The target is benzoate-CoA ligase from bacteria, possibly just one domain of it.

Target sequence: MTGDRAVRDADNYYWFQGRNDDIIISSGYTIGPFEVEDALTHHQAVKEVAVVASPDEIRGTVVKAFIVLKDGFTASNELVRELQTFTKDRTAPYKYPRRIEFVATLPKTDSGKIRRVELRNQEFERKNK

Starting nanobody, numbered sequentially like the target: QVKLEESGGGLVQAGGSLRLSCAASERIDDVLLDAWFRQAPGAEREFVAVINWKGGNTYYADSVKGRFTISRDNAKVTVYLQMNNLKREDTAVYFCAVESGDDIGSDRYGLNYWGQGTQVTVSS

Backbone model:
Amino acid sequence: MTGDRAVRDADNYYWFQGRNDDIIISSGYTIGPFEVEDALTHHQAVKEVAVVASPDEIRGTVVKAFIVLKDGFTASNELVRELQTFTKDRTAPYKYPRRIEFVATLPKTDSGKIRRVELRNQEFERKNK
Amino acid sequence: QVKLEESGGGLVQAGGSLRLSCAASERIDDVLLDAWFRQAPGAEREFVAVINWKGGNTYYADSVKGRFTISRDNAKVTVYLQMNNLKREDTAVYFCAVESGDDIGSDRYGLNYWGQGTQVTVSS
């Protein structure tokens, strides 16, 4: 219900700067990024995570997770599938991160808060490539 | 085990209409969305239309918007693509696809099941 007008405007899959909670609309499903982040932080391999919307040809946007791994874990396609299954089982079949990017660090403010807007802007810029 | 089968393709004159159907060989649990794709000779497979299971929201490629309509019959678990005002550039093999919540989709589009395709040929 909330954001109904924004969802219709986003039929061209454009995200407005300044929306509260950075709600992700994927194929008409409403997904809160914090719920997905919270689920992922329970996985033993995850040191830090940031979840944003990522443009998608058939869904408008999808859930994407940027993940910093704990020491002793190595990025792999197997680990991606494990994290996706783990998140799906803890949340819902439509909420798991369809895209996972492992990163060495996440961008942060001076106070240590993750700059999710920066990550989201990068995803929208990648759509043009 | 689960197989998707498209039907309703064929030869049609430009300006004409066709209705494609997609049926599963057995029930697919937790369907999240149904989609149609197409592949013209020498081209990559491209998105055509999608309908989500929960709210029936639809989305179309710009090239077909206003001419094609995706729909489903929930009772029969059948998905349709009504194609109106067909053009020569609509000539392609049309594939249906399904995303199920049972598994993680393994392809670029995150879709679990694909049909074999049905040929649509639009003559001038």
């Amino acid at each position: 219900m909330t954001g109904d007008r924004a969802v219709r405007d986003a039929d061209n899959y454009y995200w407005f700067q300044g929306r509260n909670d950075d709600i992700i609309i994927s194929s008409g499903y409403t997904i809160g990024p914090f719920e997905v982040e919270d689920a992922l932080t329970h996985h033993q391999a995850v040191k830090e995570v940031a979840v944003v919307a990522s443009p998608d040809e058939i869904r408008g946007t999808v859930v994407k997770a940027f993940i910093v791994l704990k020491d002793g874990f190595t990025a792999s396609n197997e680990l991606v599938r494990e994290l996706q299954t783990f998140t799906k089982d803890r949340t819902a079949p439509y909420k798991y991160p369809r895209r996972i990017e492992f990163v060495a660090t996440l961008p942060k403010t001076d106070s240590g808060k993750i700059r999710r807007v920066e990550l989201r802007n990068q995803e929208f810029e990648r759509k043009n490539k | 085990q689960v197989k998707l089968e498209e039907s309703g393709g064929g030869l049609v004159q430009a300006g004409g209409s066709l209705r494609l159907s997609c049926a599963a060989s057995e029930r697919i649990d937790d369907v999240l969305l149904d989609a149609w794709f197409r592949q013209a000779p020498g081209a990559e497979r491209e998105f055509v239309a999608v309908i989500n299971w929960k709210g029936g929201n639809t989305y179309y490629a710009d090239s077909v918007k206003g001419r094609f309509t995706i729909s489903r019959d929930n009772a029969k678990v059948t998905v349709y693509l009504q194609m109106n005002n067909l053009k020569r550039e609509d000539t392609a093999v049309y594939f249906c696809a399904v995303e199920s919540g049972d598994d993680i989709g393994s392809d670029r589009y995150g879709l679990n099941y694909w049909g074999q395709g049905t040929q649509v040929t639009v003559s001038s």

All structures and binding outcomes here are computed, not measured.

## Candidate 1: position 33

The binder's Leu33, in CDR1, packs against the target's Arg59. Should Leu33 to Phe be considered a downgrade from the starting design? Yes, a large predicted downgrade. No reliable pose emerges, perhaps because the rigid ring does not fit where leucine did.

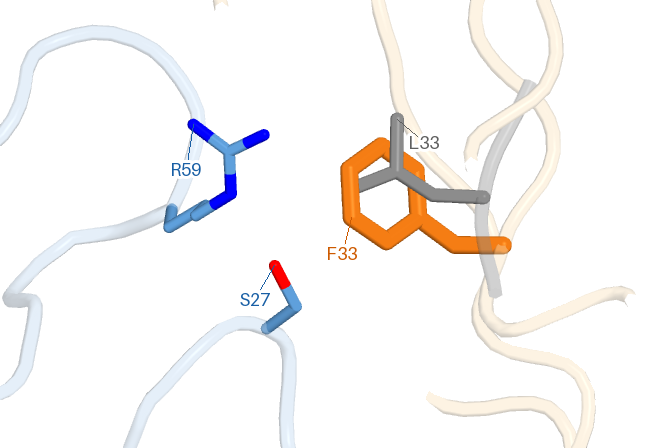
Leu33 to Phe near the target's Ser27 and Arg59, with the old side chain gray, the new one orange and target residues blue. Throughout, dashed lines are the polar contacts of just the one model drawn; only those that persist from model to model count as bonds in the text.

## Candidate 2: positions 50, 101 and 108

The binder's Val50 (CDR2) grazes the target's Ile58. In CDR3, Gly101 hydrogen-bonds through its backbone to target Lys88, and Arg108 forms a salt bridge with target Glu57. Would Val50 to Thr, Gly101 to Phe and Arg108 to Val hurt binding? No, likely no real effect, so the starting design stays.

Thr50 still grazes Ile58, Phe101 keeps the bond and adds target Pro93, and Val108 has no steady partner. Binder Tyr59 also reaches target Gly60. Gains and losses may cancel.

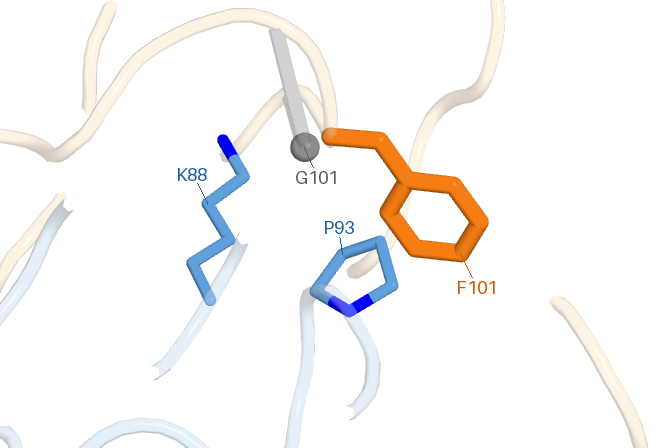
Gly101 to Phe beside the target's Lys88 and Pro93.

## Candidate 3: position 111

The binder's Leu111, in CDR3, rests on the target's Ile58. Is Leu111 to Phe better, worse or equivalent? Better, by prediction, and it becomes the running best.

Phe111 keeps that partner, and its broader face probably covers the nonpolar side chain more fully. Binder Leu32 and Leu33 gain packing on target Tyr29 and Ser27 respectively, while binder Ile104 leaves target Arg81.

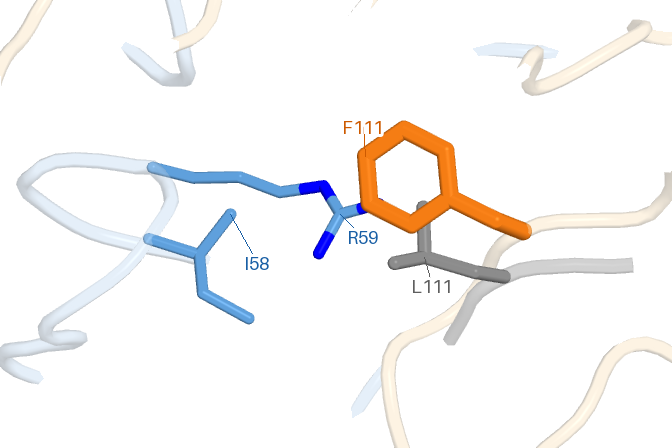
Leu111 to Phe beside the target's Ile58 and Arg59.

## Candidate 4: position 33

The binder's Leu33 now lies against the target's Ser27 and Arg59. Is Leu33 to Gln a step down from the running best? Yes, a predicted downgrade.

Gln33 hydrogen-bonds to Ser27 but gives up the packing. Binder Asn57 gains a bond to target Gly28's backbone, while binder Leu32 loses target Tyr29. The new polar contacts apparently cannot replace leucine's close fit.

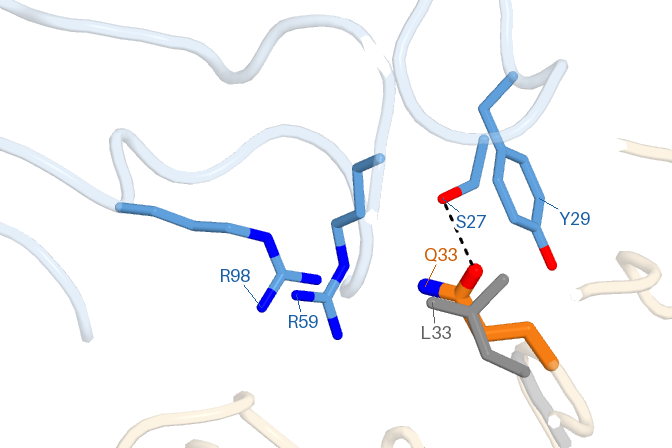
Leu33 to Gln among the target's Ser27, Tyr29, Arg59 and Arg98.

## Candidate 5: position 109

The binder's Tyr109, in CDR3, touches target Ile58 and makes a backbone hydrogen bond to target Arg59. Would Tyr109 to Asp weaken the hold? Yes, it is predicted to hurt.

Asp109 keeps both contacts, but binder Gly110 loses its bond to Arg59, and binder Leu32 slips off target Tyr29. A negative charge may sit poorly beside nonpolar Ile58 and the target's acidic Asp56 and Glu57.

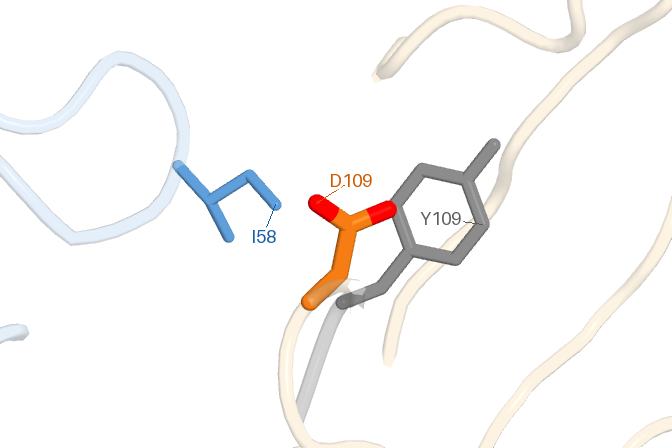
Tyr109 to Asp beside the target's Ile58.

## Candidate 6: position 104

The binder's Ile104, in CDR3, nestles against the target's Gln84, Lys88 and Tyr96. Does Ile104 to Tyr make a better, worse or equivalent binder? A worse one, as modelled.

That packing disappears, leaving a backbone hydrogen bond to target Arg81. The long ring is probably the wrong shape for this spot against the helix.

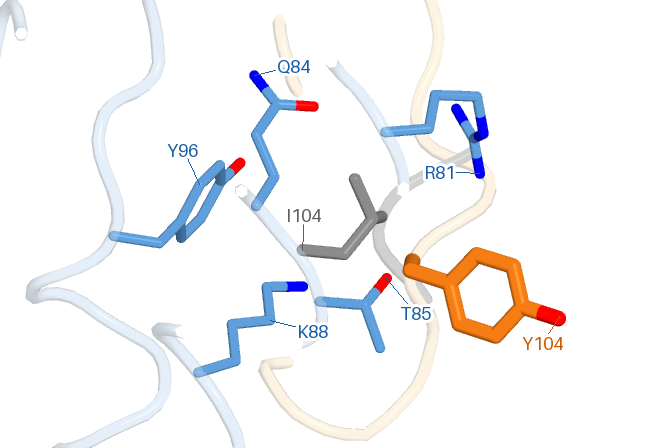
Ile104 to Tyr among the target's Arg81, Gln84, Thr85, Lys88 and Tyr96.

## Candidate 7: position 52

The binder's Asn52, in CDR2, hydrogen-bonds to the backbone of target Ser27 and touches target Tyr29. Should Asn52 to Asp count as a downgrade? Yes, a severe one is predicted, with no dependable pose.

Aspartate is similar in size but lacks the amide's hydrogen-bond donor. It may leave a negative charge facing backbone oxygens.

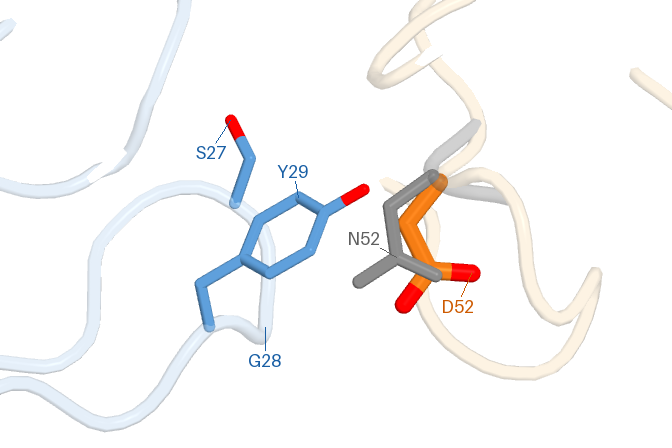
Asn52 to Asp, laid onto the earlier design's pose, near the target's Ser27, Gly28 and Tyr29.

## Candidate 8: position 101

The binder's Gly101 bonds to target Lys88 through its backbone. Would Gly101 to Val hurt binding? Yes, it is expected to.

Val101 keeps the bond and adds target Pro93, but binder Leu32 loses target Tyr29. Since Phe here was tolerated alongside other edits, the trouble may be valine's branching next to the backbone rather than its size.

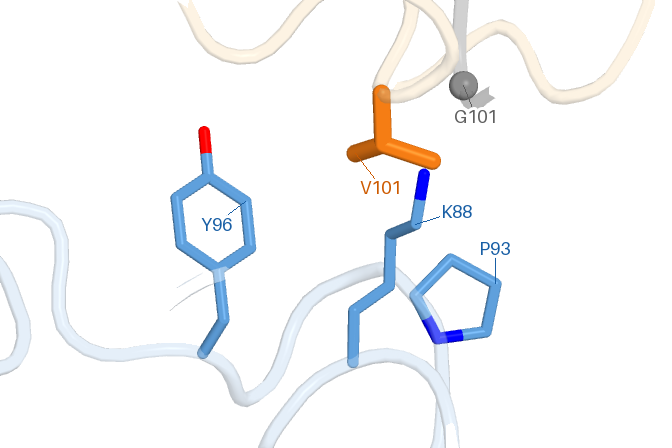
Gly101 to Val near the target's Lys88, Pro93 and Tyr96.

## Candidate 9: position 111

The binder's Phe111 covers the target's Ile58. How does Phe111 to Tyr rate: better, worse or equivalent? Far worse in the prediction, which finds no convincing pose.

Only a hydroxyl is added. It may be crowded, or buried without a partner, in a site that accepts Leu and Phe.

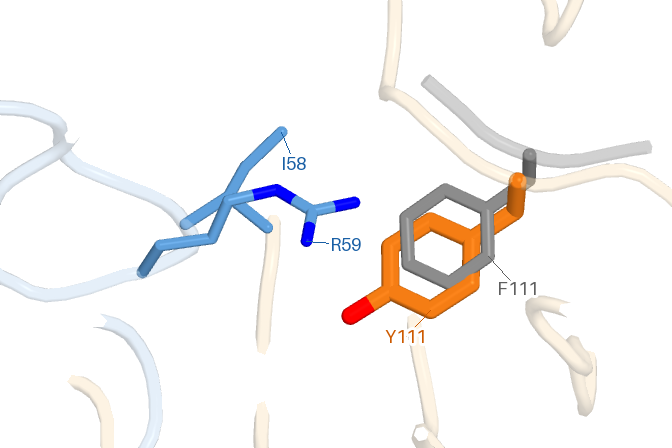
Phe111 to Tyr beside the target's Ile58 and Arg59.

## Candidate 10: positions 32, 105 and 109

The binder's Leu32 (CDR1) contacts the target's Tyr29, Pro93 and Tyr94, with a backbone bond to Tyr29. Binder Gly105 (CDR3) has no steady partner, and Tyr109 meets target Ile58 and Arg59. Are Leu32 to Phe, Gly105 to Tyr and Tyr109 to Asn together a downgrade? Yes, a large predicted one.

No trustworthy pose remains. Added bulk or the loss of Tyr109's ring could be responsible, but the edits cannot be separated.

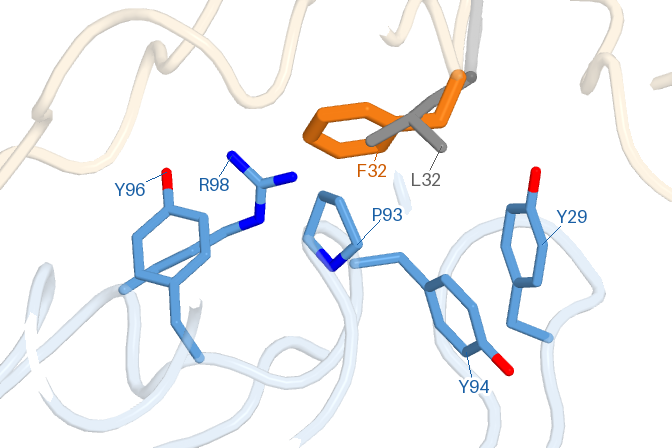
Leu32 to Phe among the target's Tyr29, Pro93, Tyr94, Tyr96 and Arg98.

## Candidate 11: positions 33, 104 and 105

The binder's Leu33 touches target Ser27 and Arg59, Ile104 touches target Gln84, Lys88 and Tyr96, and Gly105 has no lasting contact. Would Leu33 to Pro, Ile104 to Thr and Gly105 to Val hurt? Yes, they are predicted to hurt badly.

The pose becomes uncertain. Two packing residues shrink while proline and valine restrict the loops, and any of these changes might contribute.

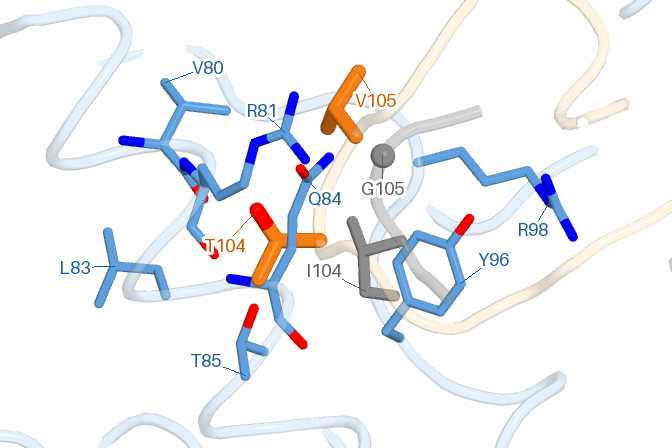
Ile104 to Thr and Gly105 to Val, laid onto the earlier design's pose, near the target's Arg81, Gln84, Thr85 and Tyr96.

## Candidate 12: position 59

The binder's Tyr59, in CDR2, only brushes the target's Glu57 and Ile58. Is Tyr59 to Arg better, worse or equivalent? It is predicted to be better and becomes the running best.

The new arginine hydrogen-bonds to the backbone of both residues and packs against the target's own Arg59 and Gly60. Framework Phe47 also gains target Glu57. A long, positive hydrogen-bond donor plausibly suits this loop's backbone oxygens and acidic residues.

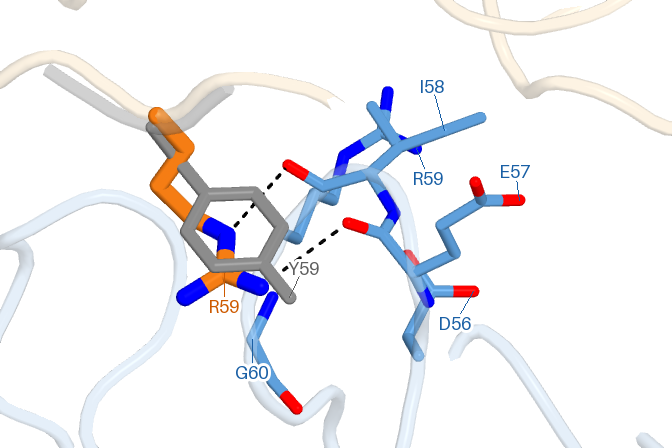
Binder Tyr59 to Arg along the target's loop from Asp56 to Gly60.

## Candidate 13: positions 52, 99 and 100

The binder's Asn52 contacts target Ser27 and Tyr29. In CDR3, Glu99 forms salt bridges with target Arg59 and Arg98, while Ser100 has no steady partner. Would Asn52 to Tyr, Glu99 to Asp and Ser100 to Thr be a downgrade? No, a predicted upgrade, and all three carry forward.

Tyr52 packs on the target's Ser27, Gly28 and Arg59 and hydrogen-bonds to its backbone at Ile58, Arg59 and Gly60. Asp99 keeps both salt bridges, and Thr100 skims target Pro93. Binder Asp102 gains a salt bridge to target Lys88, though binder Leu32 loses Pro93 and its bond to Tyr29. Spanning two target loops with tyrosine may help, but no edit is tested alone.

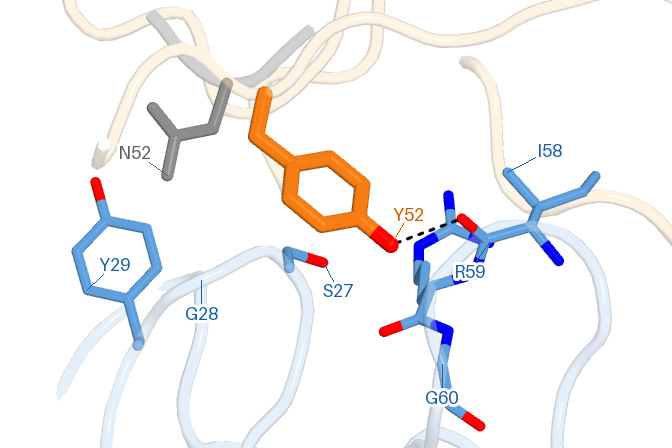
Asn52 to Tyr between the target's Ser27 to Tyr29 and Ile58 to Gly60.

## Candidate 14: positions 99, 101 and 109

The binder's Asp99 pairs with target Arg59 and Arg98. Gly101 now only grazes target Lys88, Pro93, Tyr96 and Arg98, and Tyr109 makes a backbone bond to target Arg59. Would Asp99 to Leu, Gly101 to Ala and Tyr109 to Leu hurt? Yes, a steep drop is predicted.

Both leucines hardly reach target Arg59, which also loses binder Leu33 and Gly110. Ala101 meets Pro93, and binder Asp103 picks up Tyr96 and Arg98. The collapse of contacts around target Arg59 is the likely cost, though it cannot be pinned on one edit.

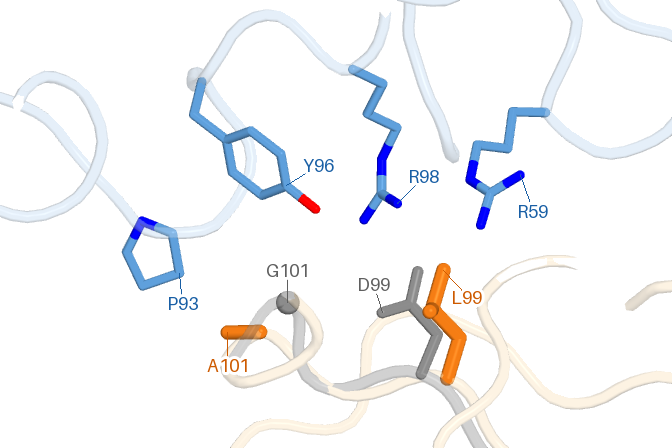
Gly101 to Ala and Asp99 to Leu near the target's Arg59, Pro93, Tyr96 and Arg98.

## Candidate 15: position 105

The binder's Gly105 makes slight contact with target Arg81. Is Gly105 to Gln better, worse or equivalent? Equivalent, as computed, so glycine stays.

Gln105 leans on Arg81, but contact between two flexible polar side chains probably adds little.

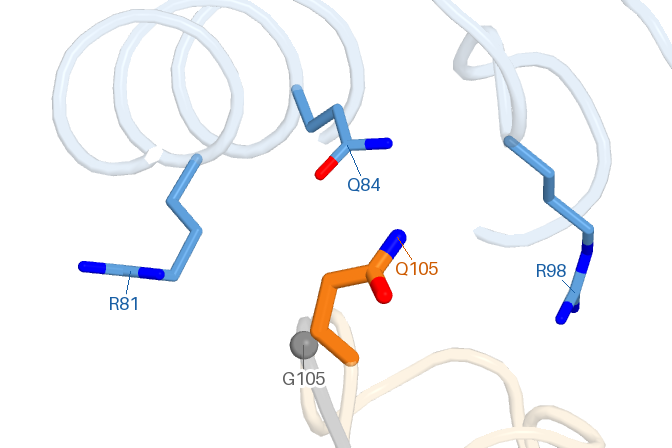
Gly105 to Gln near the target's Arg81, Gln84 and Arg98.

## Candidate 16: position 101

The binder's Gly101 lightly touches target Lys88, Pro93, Tyr96 and Arg98. Is Gly101 to Phe, on its own, a downgrade? No, essentially a lateral move in the prediction, and it is not kept.

Phe101 packs on target Tyr29, Pro93 and Tyr94 and makes a backbone bond to Lys88. Binder Asp103 gains Tyr96 and Arg98, while binder Leu32 trades Tyr94 for target Ser27. The added contacts do not explain the flat result.

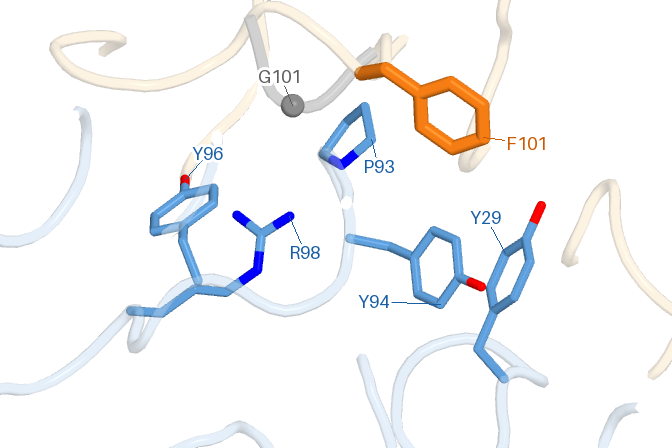
Gly101 to Phe among the target's Tyr29, Pro93, Tyr94, Tyr96 and Arg98.

## Candidate 17: position 54

The binder's Lys54, in CDR2, lies across target Gly28 and Tyr29. Would Lys54 to Asn hurt binding? No, little effect is expected, and lysine stays.

Asn54 still touches Tyr29 and swaps packing on Gly28 for a hydrogen bond to its backbone, apparently an even exchange.

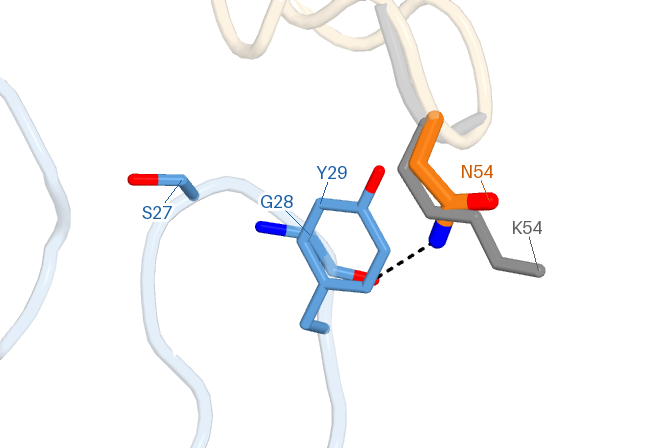
Lys54 to Asn beside the target's Ser27, Gly28 and Tyr29.

## What the target wants

The overall best is candidate 13, which carries Asn52 to Tyr, Tyr59 to Arg, Glu99 to Asp, Ser100 to Thr and Leu111 to Phe. It has a confidently modelled interface and is predicted to bind far better than the start.

Final sequence: QVKLEESGGGLVQAGGSLRLSCAASERIDDVLLDAWFRQAPGAEREFVAVIYWKGGNTRYADSVKGRFTISRDNAKVTVYLQMNNLKREDTAVYFCAVDTGDDIGSDRYGFNYWGQGTQVTVSS

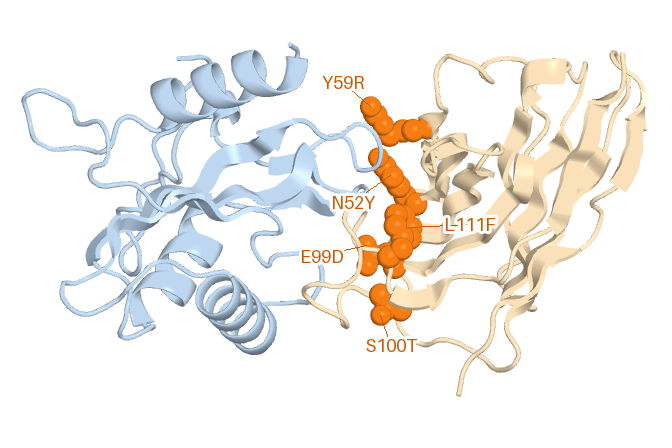
The whole final complex, with the target pale blue, the binder pale orange and side chains that differ from the start as orange spheres.

The predictions favor a close grip on the target's loop from Glu57 to Gly60. Its Ile58 takes nonpolar cover from binder Phe37, Phe47, Val50 and Phe111, while its backbone takes hydrogen bonds from binder Tyr52 and Arg59. The target's Arg59 and Arg98 suit an acid at binder position 99, supported by backbone bonds from Tyr109 and Gly110.

Around that core, the favored design has leucines at 32 and 33 against the target's Ser27, Tyr29, Arg59 and Tyr94, Ile104 against its helix and Tyr96, and Asp102 paired with its Lys88. Binder positions 54 and 105 allow some polar variation, and 101 accepts Gly or Phe.

The predictions disfavor Phe or Gln at binder position 33, Asp at 52 or 109, Val at 101, and Tyr at 104 or 111. Extra contacts alone do not reliably improve predicted binding.